Interviewer: A glutamate sits on a strand beside a hydrophobic patch in our target, the UPF0102 protein KOO61_10355 from Spirochaetales.

The target sequence is: MNASRSGSAGERLAAAYLCDYGYQVIERNFRKASGEVDIIAVEGGTIAFCEVKSWERMPISGLEQALSRRKQGRIIRTSLWFLQEHPEFADFQPRFDLLFVSNGSVEHIKNAFDGRGAL

The starting minibinder is: MEIIEDLFKAFKKKKARKAERSLTVKDEEGEELEISLSIRLSKNGILVEGESEEDGSQVDLRGRVADLEEAEENAQRFVEIVLKFFYLRRKNR

How do they meet?

Designer: Every structure and binding outcome here is computed rather than measured. The binder's fourth strand pairs with the target's backbone at His108 and Lys110. Its second helix covers target Leu63, Leu67 and Phe100, and binder Arg77 forms a salt bridge with that glutamate, Glu107.

Interviewer: The first step combines Arg62Val, Ile81Arg and Asn92Gln. Binder strand residue Arg62 meets target Tyr21 and His108. On the binder helix, Ile81 rests against target Met58, Ile60 and Leu63, and Asn92 meets target Leu67 and Arg69. Will the target be bound less tightly?

Designer: Yes, far less tightly, by prediction. No reliable pose emerges, so I cannot describe new contacts or blame any one substitution.

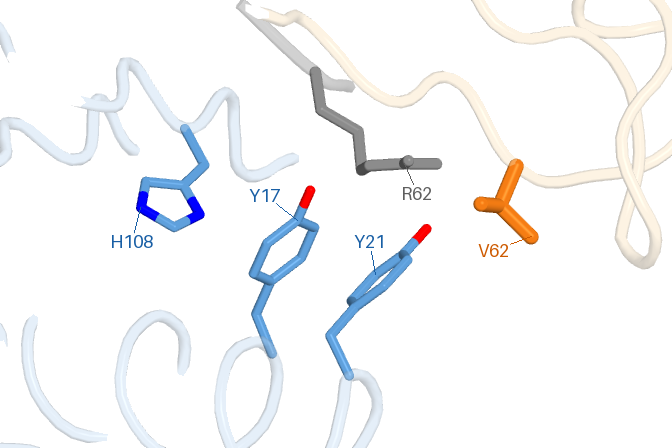
Arg62Val is overlaid on the earlier pose, with the old side chain gray, the new one orange, and target Tyr17, Tyr21 and His108 blue. Dashes in these pictures mark polar contacts in a single prediction; some don't hold up in repeat predictions, and the text doesn't count them.

Interviewer: Next, Leu61Pro comes with Ile81Gln and Asn92Gln. Binder Leu61, on the fourth strand, lies against target Glu107 and Ile109. How would engagement change?

Designer: It weakens greatly in the model, leaving the binder's placement uncertain. Proline may distort the pairing strand, though the helix substitutions could also contribute.

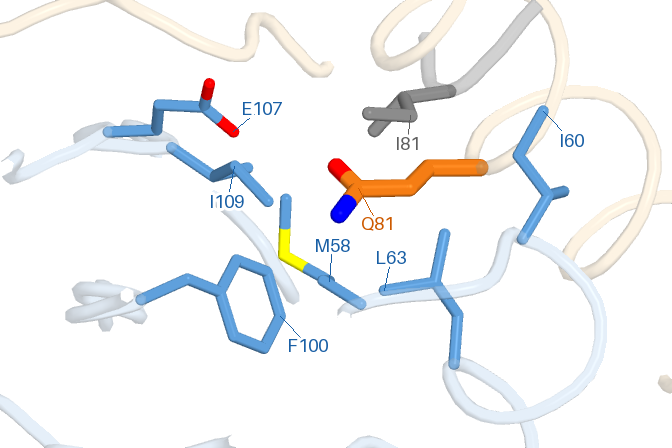
Ile81Gln is overlaid on the earlier pose near target Met58, Ile60, Leu63 and Phe100.

Interviewer: Binder Leu88, on the second helix, nestles against target Leu63, Glu64 and Leu67. Is Leu88Ala a stronger binder, a weaker one, or no change?

Designer: A much weaker predicted binder, with no dependable pose. Alanine is probably too short to cover the largely hydrophobic surface that leucine buries.

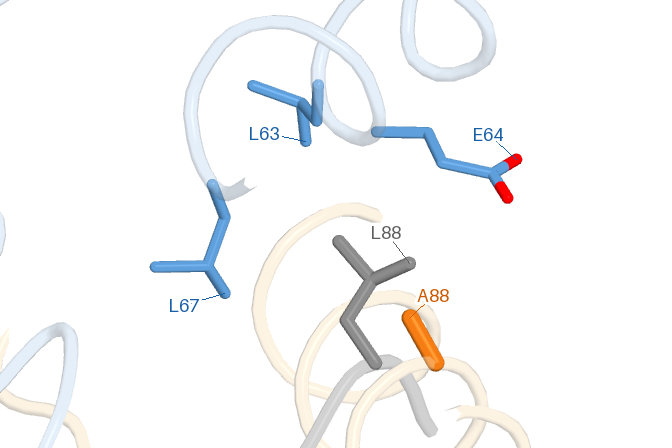
Leu88Ala is overlaid on the earlier pose beside target Leu63, Glu64 and Leu67.

Interviewer: Binder Arg62 leans on target Tyr21 and pairs with the backbone of target His108. Is the design improved by Arg62Pro alone?

Designer: It appears not; predicted binding worsens sharply, and the complex is poorly defined. Proline lacks both the amide hydrogen used in strand pairing and arginine's reach, and either loss could matter.

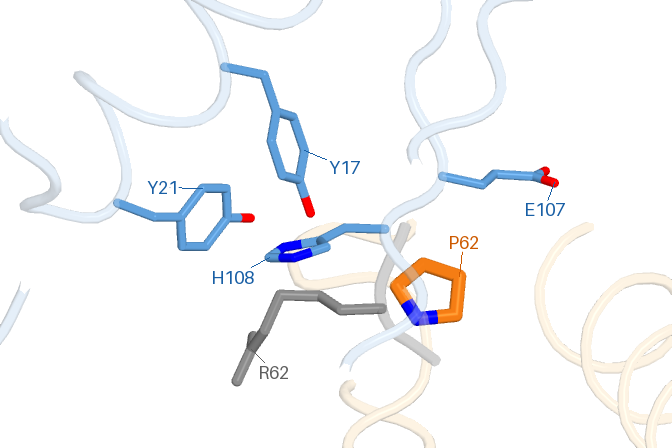
Arg62Pro is overlaid on the earlier pose near target Tyr17, Tyr21, Glu107 and His108.

Interviewer: Now Ile81Arg comes alone, replacing the binder isoleucine that touches target Met58, Ile60 and Leu63. Would it mature affinity?

Designer: Yes, predicted affinity improves, and this becomes the running best. Binder Arg81 lies against target Phe100 and forms a salt bridge with target Glu107. Arginine plausibly suits this boundary because its hydrocarbon stem can cover a ring while its charged tip reaches an acid.

The pose also shifts. Binder Gln58 replaces Asp60 as the backbone partner of target Lys110, and binder Gly56 and Ser57 gain hydrogen bonds to target Asn111. Binder Leu61 leaves target Ile109, and binder Arg62 stops pairing with target His108. The first step included this same substitution, so its companions there apparently cancel the benefit.

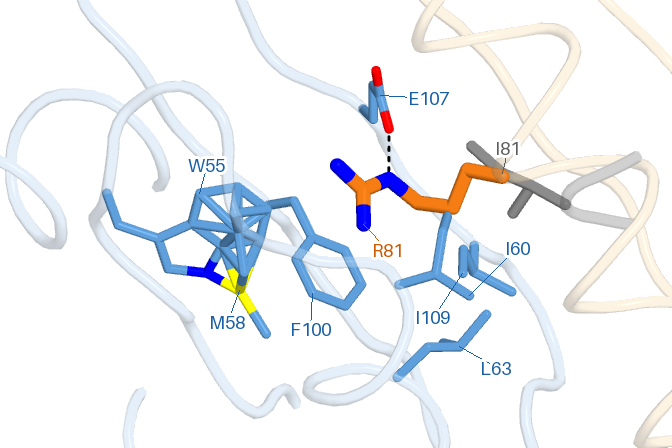
Ile81Arg is shown among target Trp55, Met58, Ile60, Leu63, Phe100 and Glu107.

Interviewer: With Arg81 carried forward, the next step adds Lys13Arg in the binder's first helix, plus Lys15Arg and Ala16Gly in the following loop. None of the old residues holds a steady target contact. Does binding loosen?

Designer: No, it is predicted to tighten, and all three join the running best. The new residues make no lasting contact either. Binder Arg62 loses a hydrogen bond to target Tyr21, while binder Phe78 and Leu88 ease away from target Glu107 and Leu67, respectively. The contacts do not explain this gain.

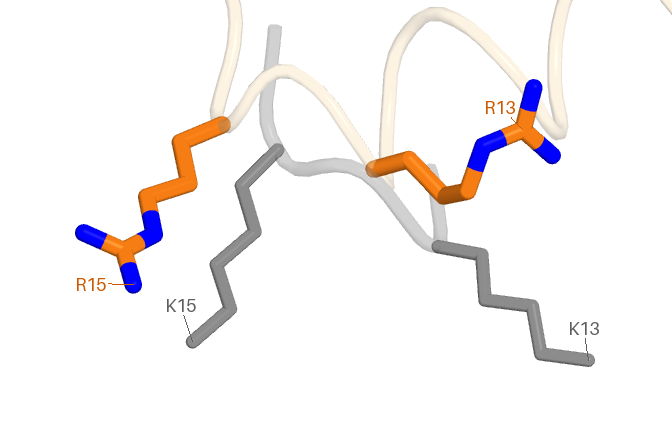
Lys13Arg and Lys15Arg are shown with the old binder overlaid on the new pose.

Interviewer: Binder Gly56, in the loop before the fourth strand, hydrogen-bonds through its backbone to target Asn111. What does Gly56Lys do to engagement?

Designer: Modelled engagement weakens greatly. The lysine only grazes target Lys110 and the hydrogen bond is gone, although binder Phe78 returns to target Glu107. The loop may need a backbone shape that glycine adopts more easily than other residues.

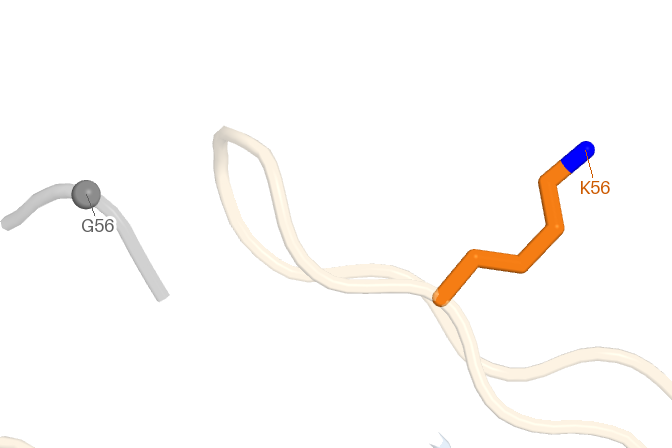
Gly56Lys is shown with the old binder overlaid on the new pose.

Interviewer: Take Leu61Asn, Glu70Leu and Arg77Val together. Binder Leu61 now skims target Val106 and Glu107. On the binder helix, Glu70 brushes target Asn103, while Arg77 rests on target Trp55 and bridges to Glu107. Stronger, weaker or unchanged?

Designer: Much weaker, as computed. Binder Asn61 makes only glancing contact with the target strand, and Leu70 and Val77 have no steady partners. Losing arginine's charge and packing is a likely cause, though this step does not isolate it.

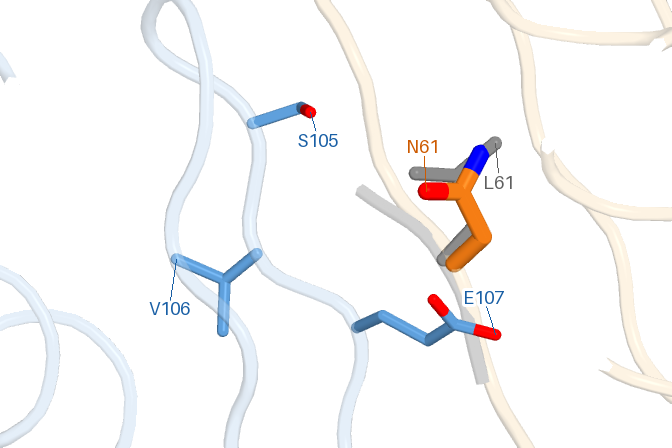
Leu61Asn is shown beside target Ser105, Val106 and Glu107.

Interviewer: Gln58Glu, Val59Ile and Arg62Val all fall on the binder's fourth strand. Gln58 pairs with target Lys110, and Val59 touches target Ile109. Arg62 now lies against target Tyr17 and Tyr21, with a salt bridge to Asp20 and backbone pairing to Val106. Is the binder improved?

Designer: Apparently not; predicted binding is far worse, with no trustworthy pose. Valine suits strands but cannot reproduce arginine's reach or charge, which may be part of the cost.

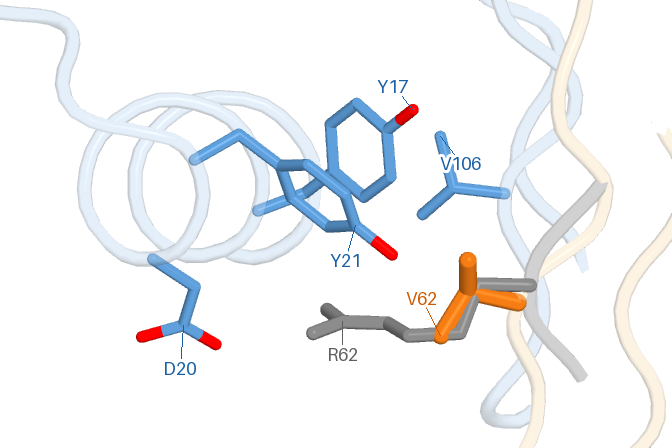
Arg62Val is overlaid on the earlier pose near target Tyr17, Asp20, Tyr21 and Val106.

Interviewer: Consider Gly56Gln, Val65Ile and Arg81Tyr. Binder Gly56 bonds to target Asn111, strand residue Val65 skims target Ser105, and Arg81 meets target Phe100 and Glu107. Is this an affinity-maturing step?

Designer: No, expected affinity erodes severely, and no clear arrangement emerges. Tyrosine cannot keep the salt bridge, and the loop loses its glycine, so either substitution might be responsible.

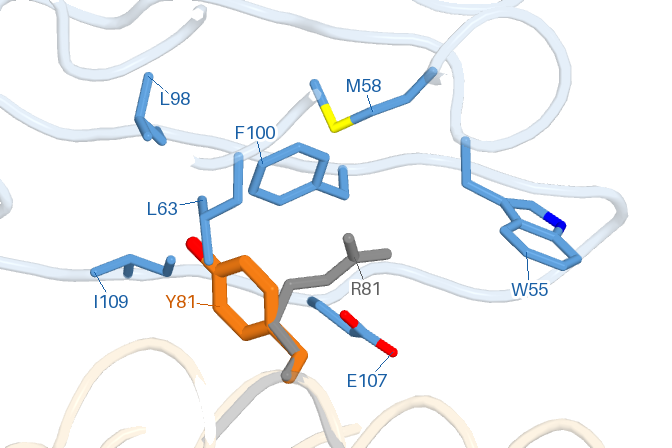
Arg81Tyr is overlaid on the earlier pose near target Trp55, Leu63, Phe100 and Glu107.

Interviewer: Binder Asn74, on the second helix, hydrogen-bonds to target Ser105. Will the target be held less tightly after Asn74Gln?

Designer: Yes, less tightly in the prediction, though the drop is milder than the earlier ones. Glutamine merely brushes target Ser102, Asn103 and Ser105, suggesting that its extra carbon misplaces the amide. Binder Leu61 and Leu88 gain some packing, but Arg62 loses its bridge to target Asp20, and binder Arg77 approaches the like charge of target Arg57.

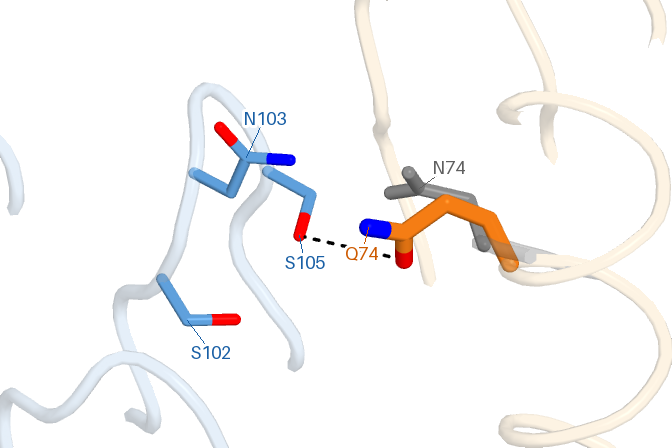
Asn74Gln is shown beside target Ser102, Asn103 and Ser105.

Interviewer: How would Gly56Ala, Leu61Ile and Arg77Gln change engagement? The old binder residues respectively bond to target Asn111, skim the target strand, and meet target Trp55 and Glu107.

Designer: Computed engagement falls steeply, and the pose is too uncertain to read. A less flexible loop and a missing positive charge are both plausible causes.

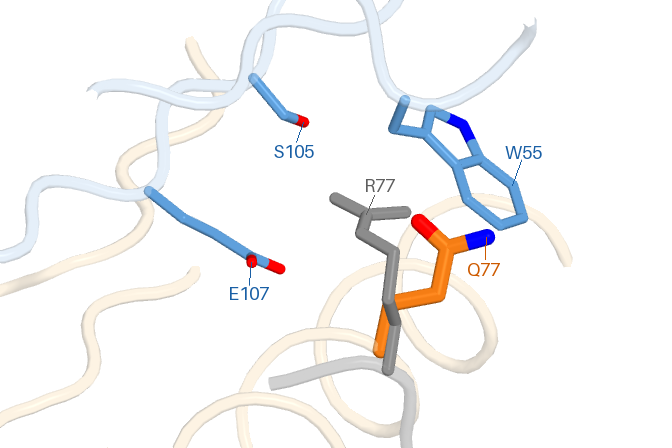
Arg77Gln is overlaid on the earlier pose near target Trp55, Ser105 and Glu107.

Interviewer: Arg77Lys alone keeps the charge of the binder arginine that meets target Trp55 and Glu107. Which bin does it fall into: stronger, weaker or no change?

Designer: Far weaker, the model says. Lysine keeps neither contact and just reaches target Glu56. Binder Arg62 loses its bridge to target Asp20, and binder Arg81 leaves target Phe100, despite added packing by binder Leu61, Phe78 and Phe85. Charge alone seems insufficient; arginine's longer reach and flat tip probably let it engage ring and acid together.

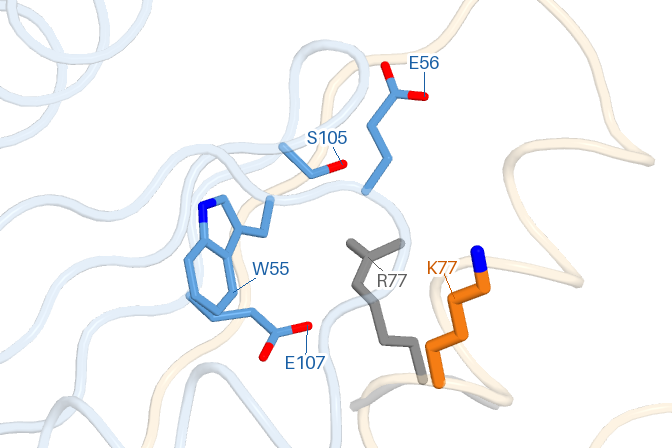
Arg77Lys is shown with target Trp55, Glu56, Ser105 and Glu107.

Interviewer: Do Gly56Glu, Gln58Leu and Arg62Tyr improve the binder? They replace its partners for target Asn111, Lys110, and the patch of Tyr17, Asp20 and Tyr21.

Designer: It appears not; modelled binding worsens greatly, without a credible pose. Losing the loop glycine or the bridge to target Asp20 could account for it, but the effects cannot be separated.

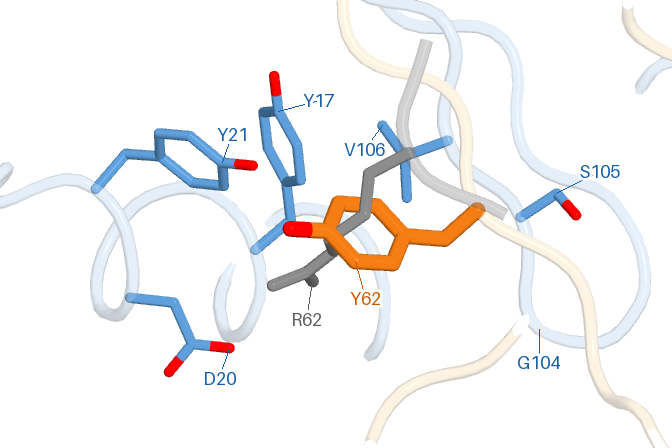
Arg62Tyr is overlaid on the earlier pose near target Tyr17, Asp20, Tyr21 and Val106.

Interviewer: Next come Ser57Leu, Asp60Lys and Arg64Tyr on the binder strand. The old residues hydrogen-bond to the target backbone at Asn111, His108 and Gly104, respectively, and Asp60 also forms a salt bridge with target Lys110. Does affinity mature?

Designer: No, predicted affinity erodes sharply. Binder Lys60 keeps its backbone pairing but puts a positive charge beside target Lys110, while binder Leu57 and Tyr64 make only faint contact. Binder Arg77 and Arg81 leave target Trp55 and Phe100, though binder Gln58, Leu61 and Phe78 gain contacts. Repulsion and fraying at the strand's ends may both contribute.

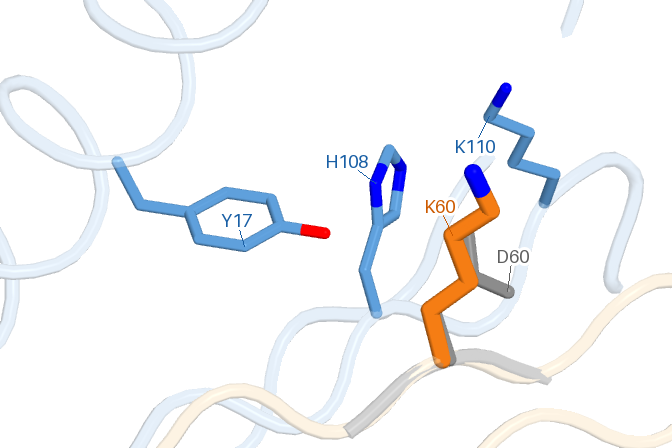
Asp60Lys is shown beside target Tyr17, His108 and Lys110.

Interviewer: Binder Leu61 skims the target strand, Arg62 meets the target's tyrosines and Asp20, and helix residue Lys84 lies on target Leu63. Is binding looser after Leu61Lys, Arg62Val and Lys84Glu?

Designer: Yes, it is predicted to be far looser. The pose shifts, none of the new residues keeps a steady target contact, and binder Arg77 leaves target Trp55. Every replacement of Arg62 accompanies a large loss, although only proline appears alone.

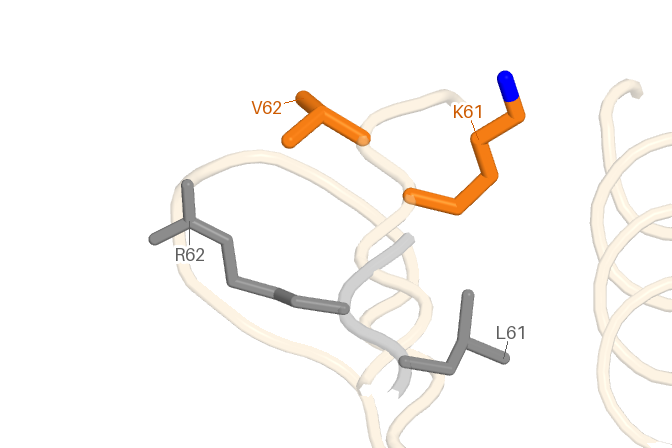
Arg62Val and Leu61Lys are shown with the old binder overlaid on the new pose.

Interviewer: Which design is best overall?

Designer: The one carrying Ile81Arg, Lys13Arg, Lys15Arg and Ala16Gly, which is predicted to bind far better than the start, with a confidently modelled interface.

Its sequence is: MEIIEDLFKAFKRKRGRKAERSLTVKDEEGEELEISLSIRLSKNGILVEGESEEDGSQVDLRGRVADLEEAEENAQRFVERVLKFFYLRRKNR

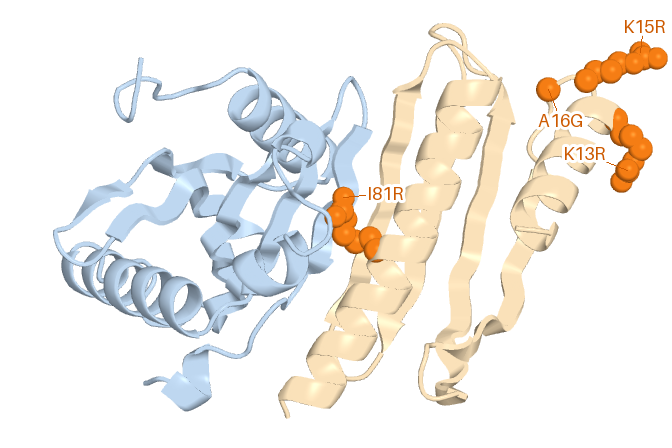
The whole final complex shows the target in pale blue and the binder in pale orange, with substituted side chains as orange spheres.

Interviewer: What does this target want from a binder?

Designer: The predictions favor a binder strand whose residues 58, 60, 62 and 64 pair with target Lys110, His108, Val106 and Gly104, entered through a glycine at 56. They favor an acid at binder position 60 beside target Lys110, and arginine at 62 against target Tyr17, Asp20 and Tyr21, though that evidence comes mostly from combined substitutions.

On the binder helix, they favor arginines at 77 and 81, sharing target Glu107 while resting on target Trp55 and Phe100. A short amide at binder position 74 suits target Ser105, and the bulky binder residues Phe85 and Leu88 cover the hydrophobic surface around target Leu63, Leu67 and Ile109.

They disfavor proline in the pairing strand, replacing the loop glycine, shrinking Leu88 and, less certainly, positive charge beside target Lys110. Even the conservative Arg77Lys and Asn74Gln cost predicted binding, so side-chain length and shape appear to matter alongside charge and polarity.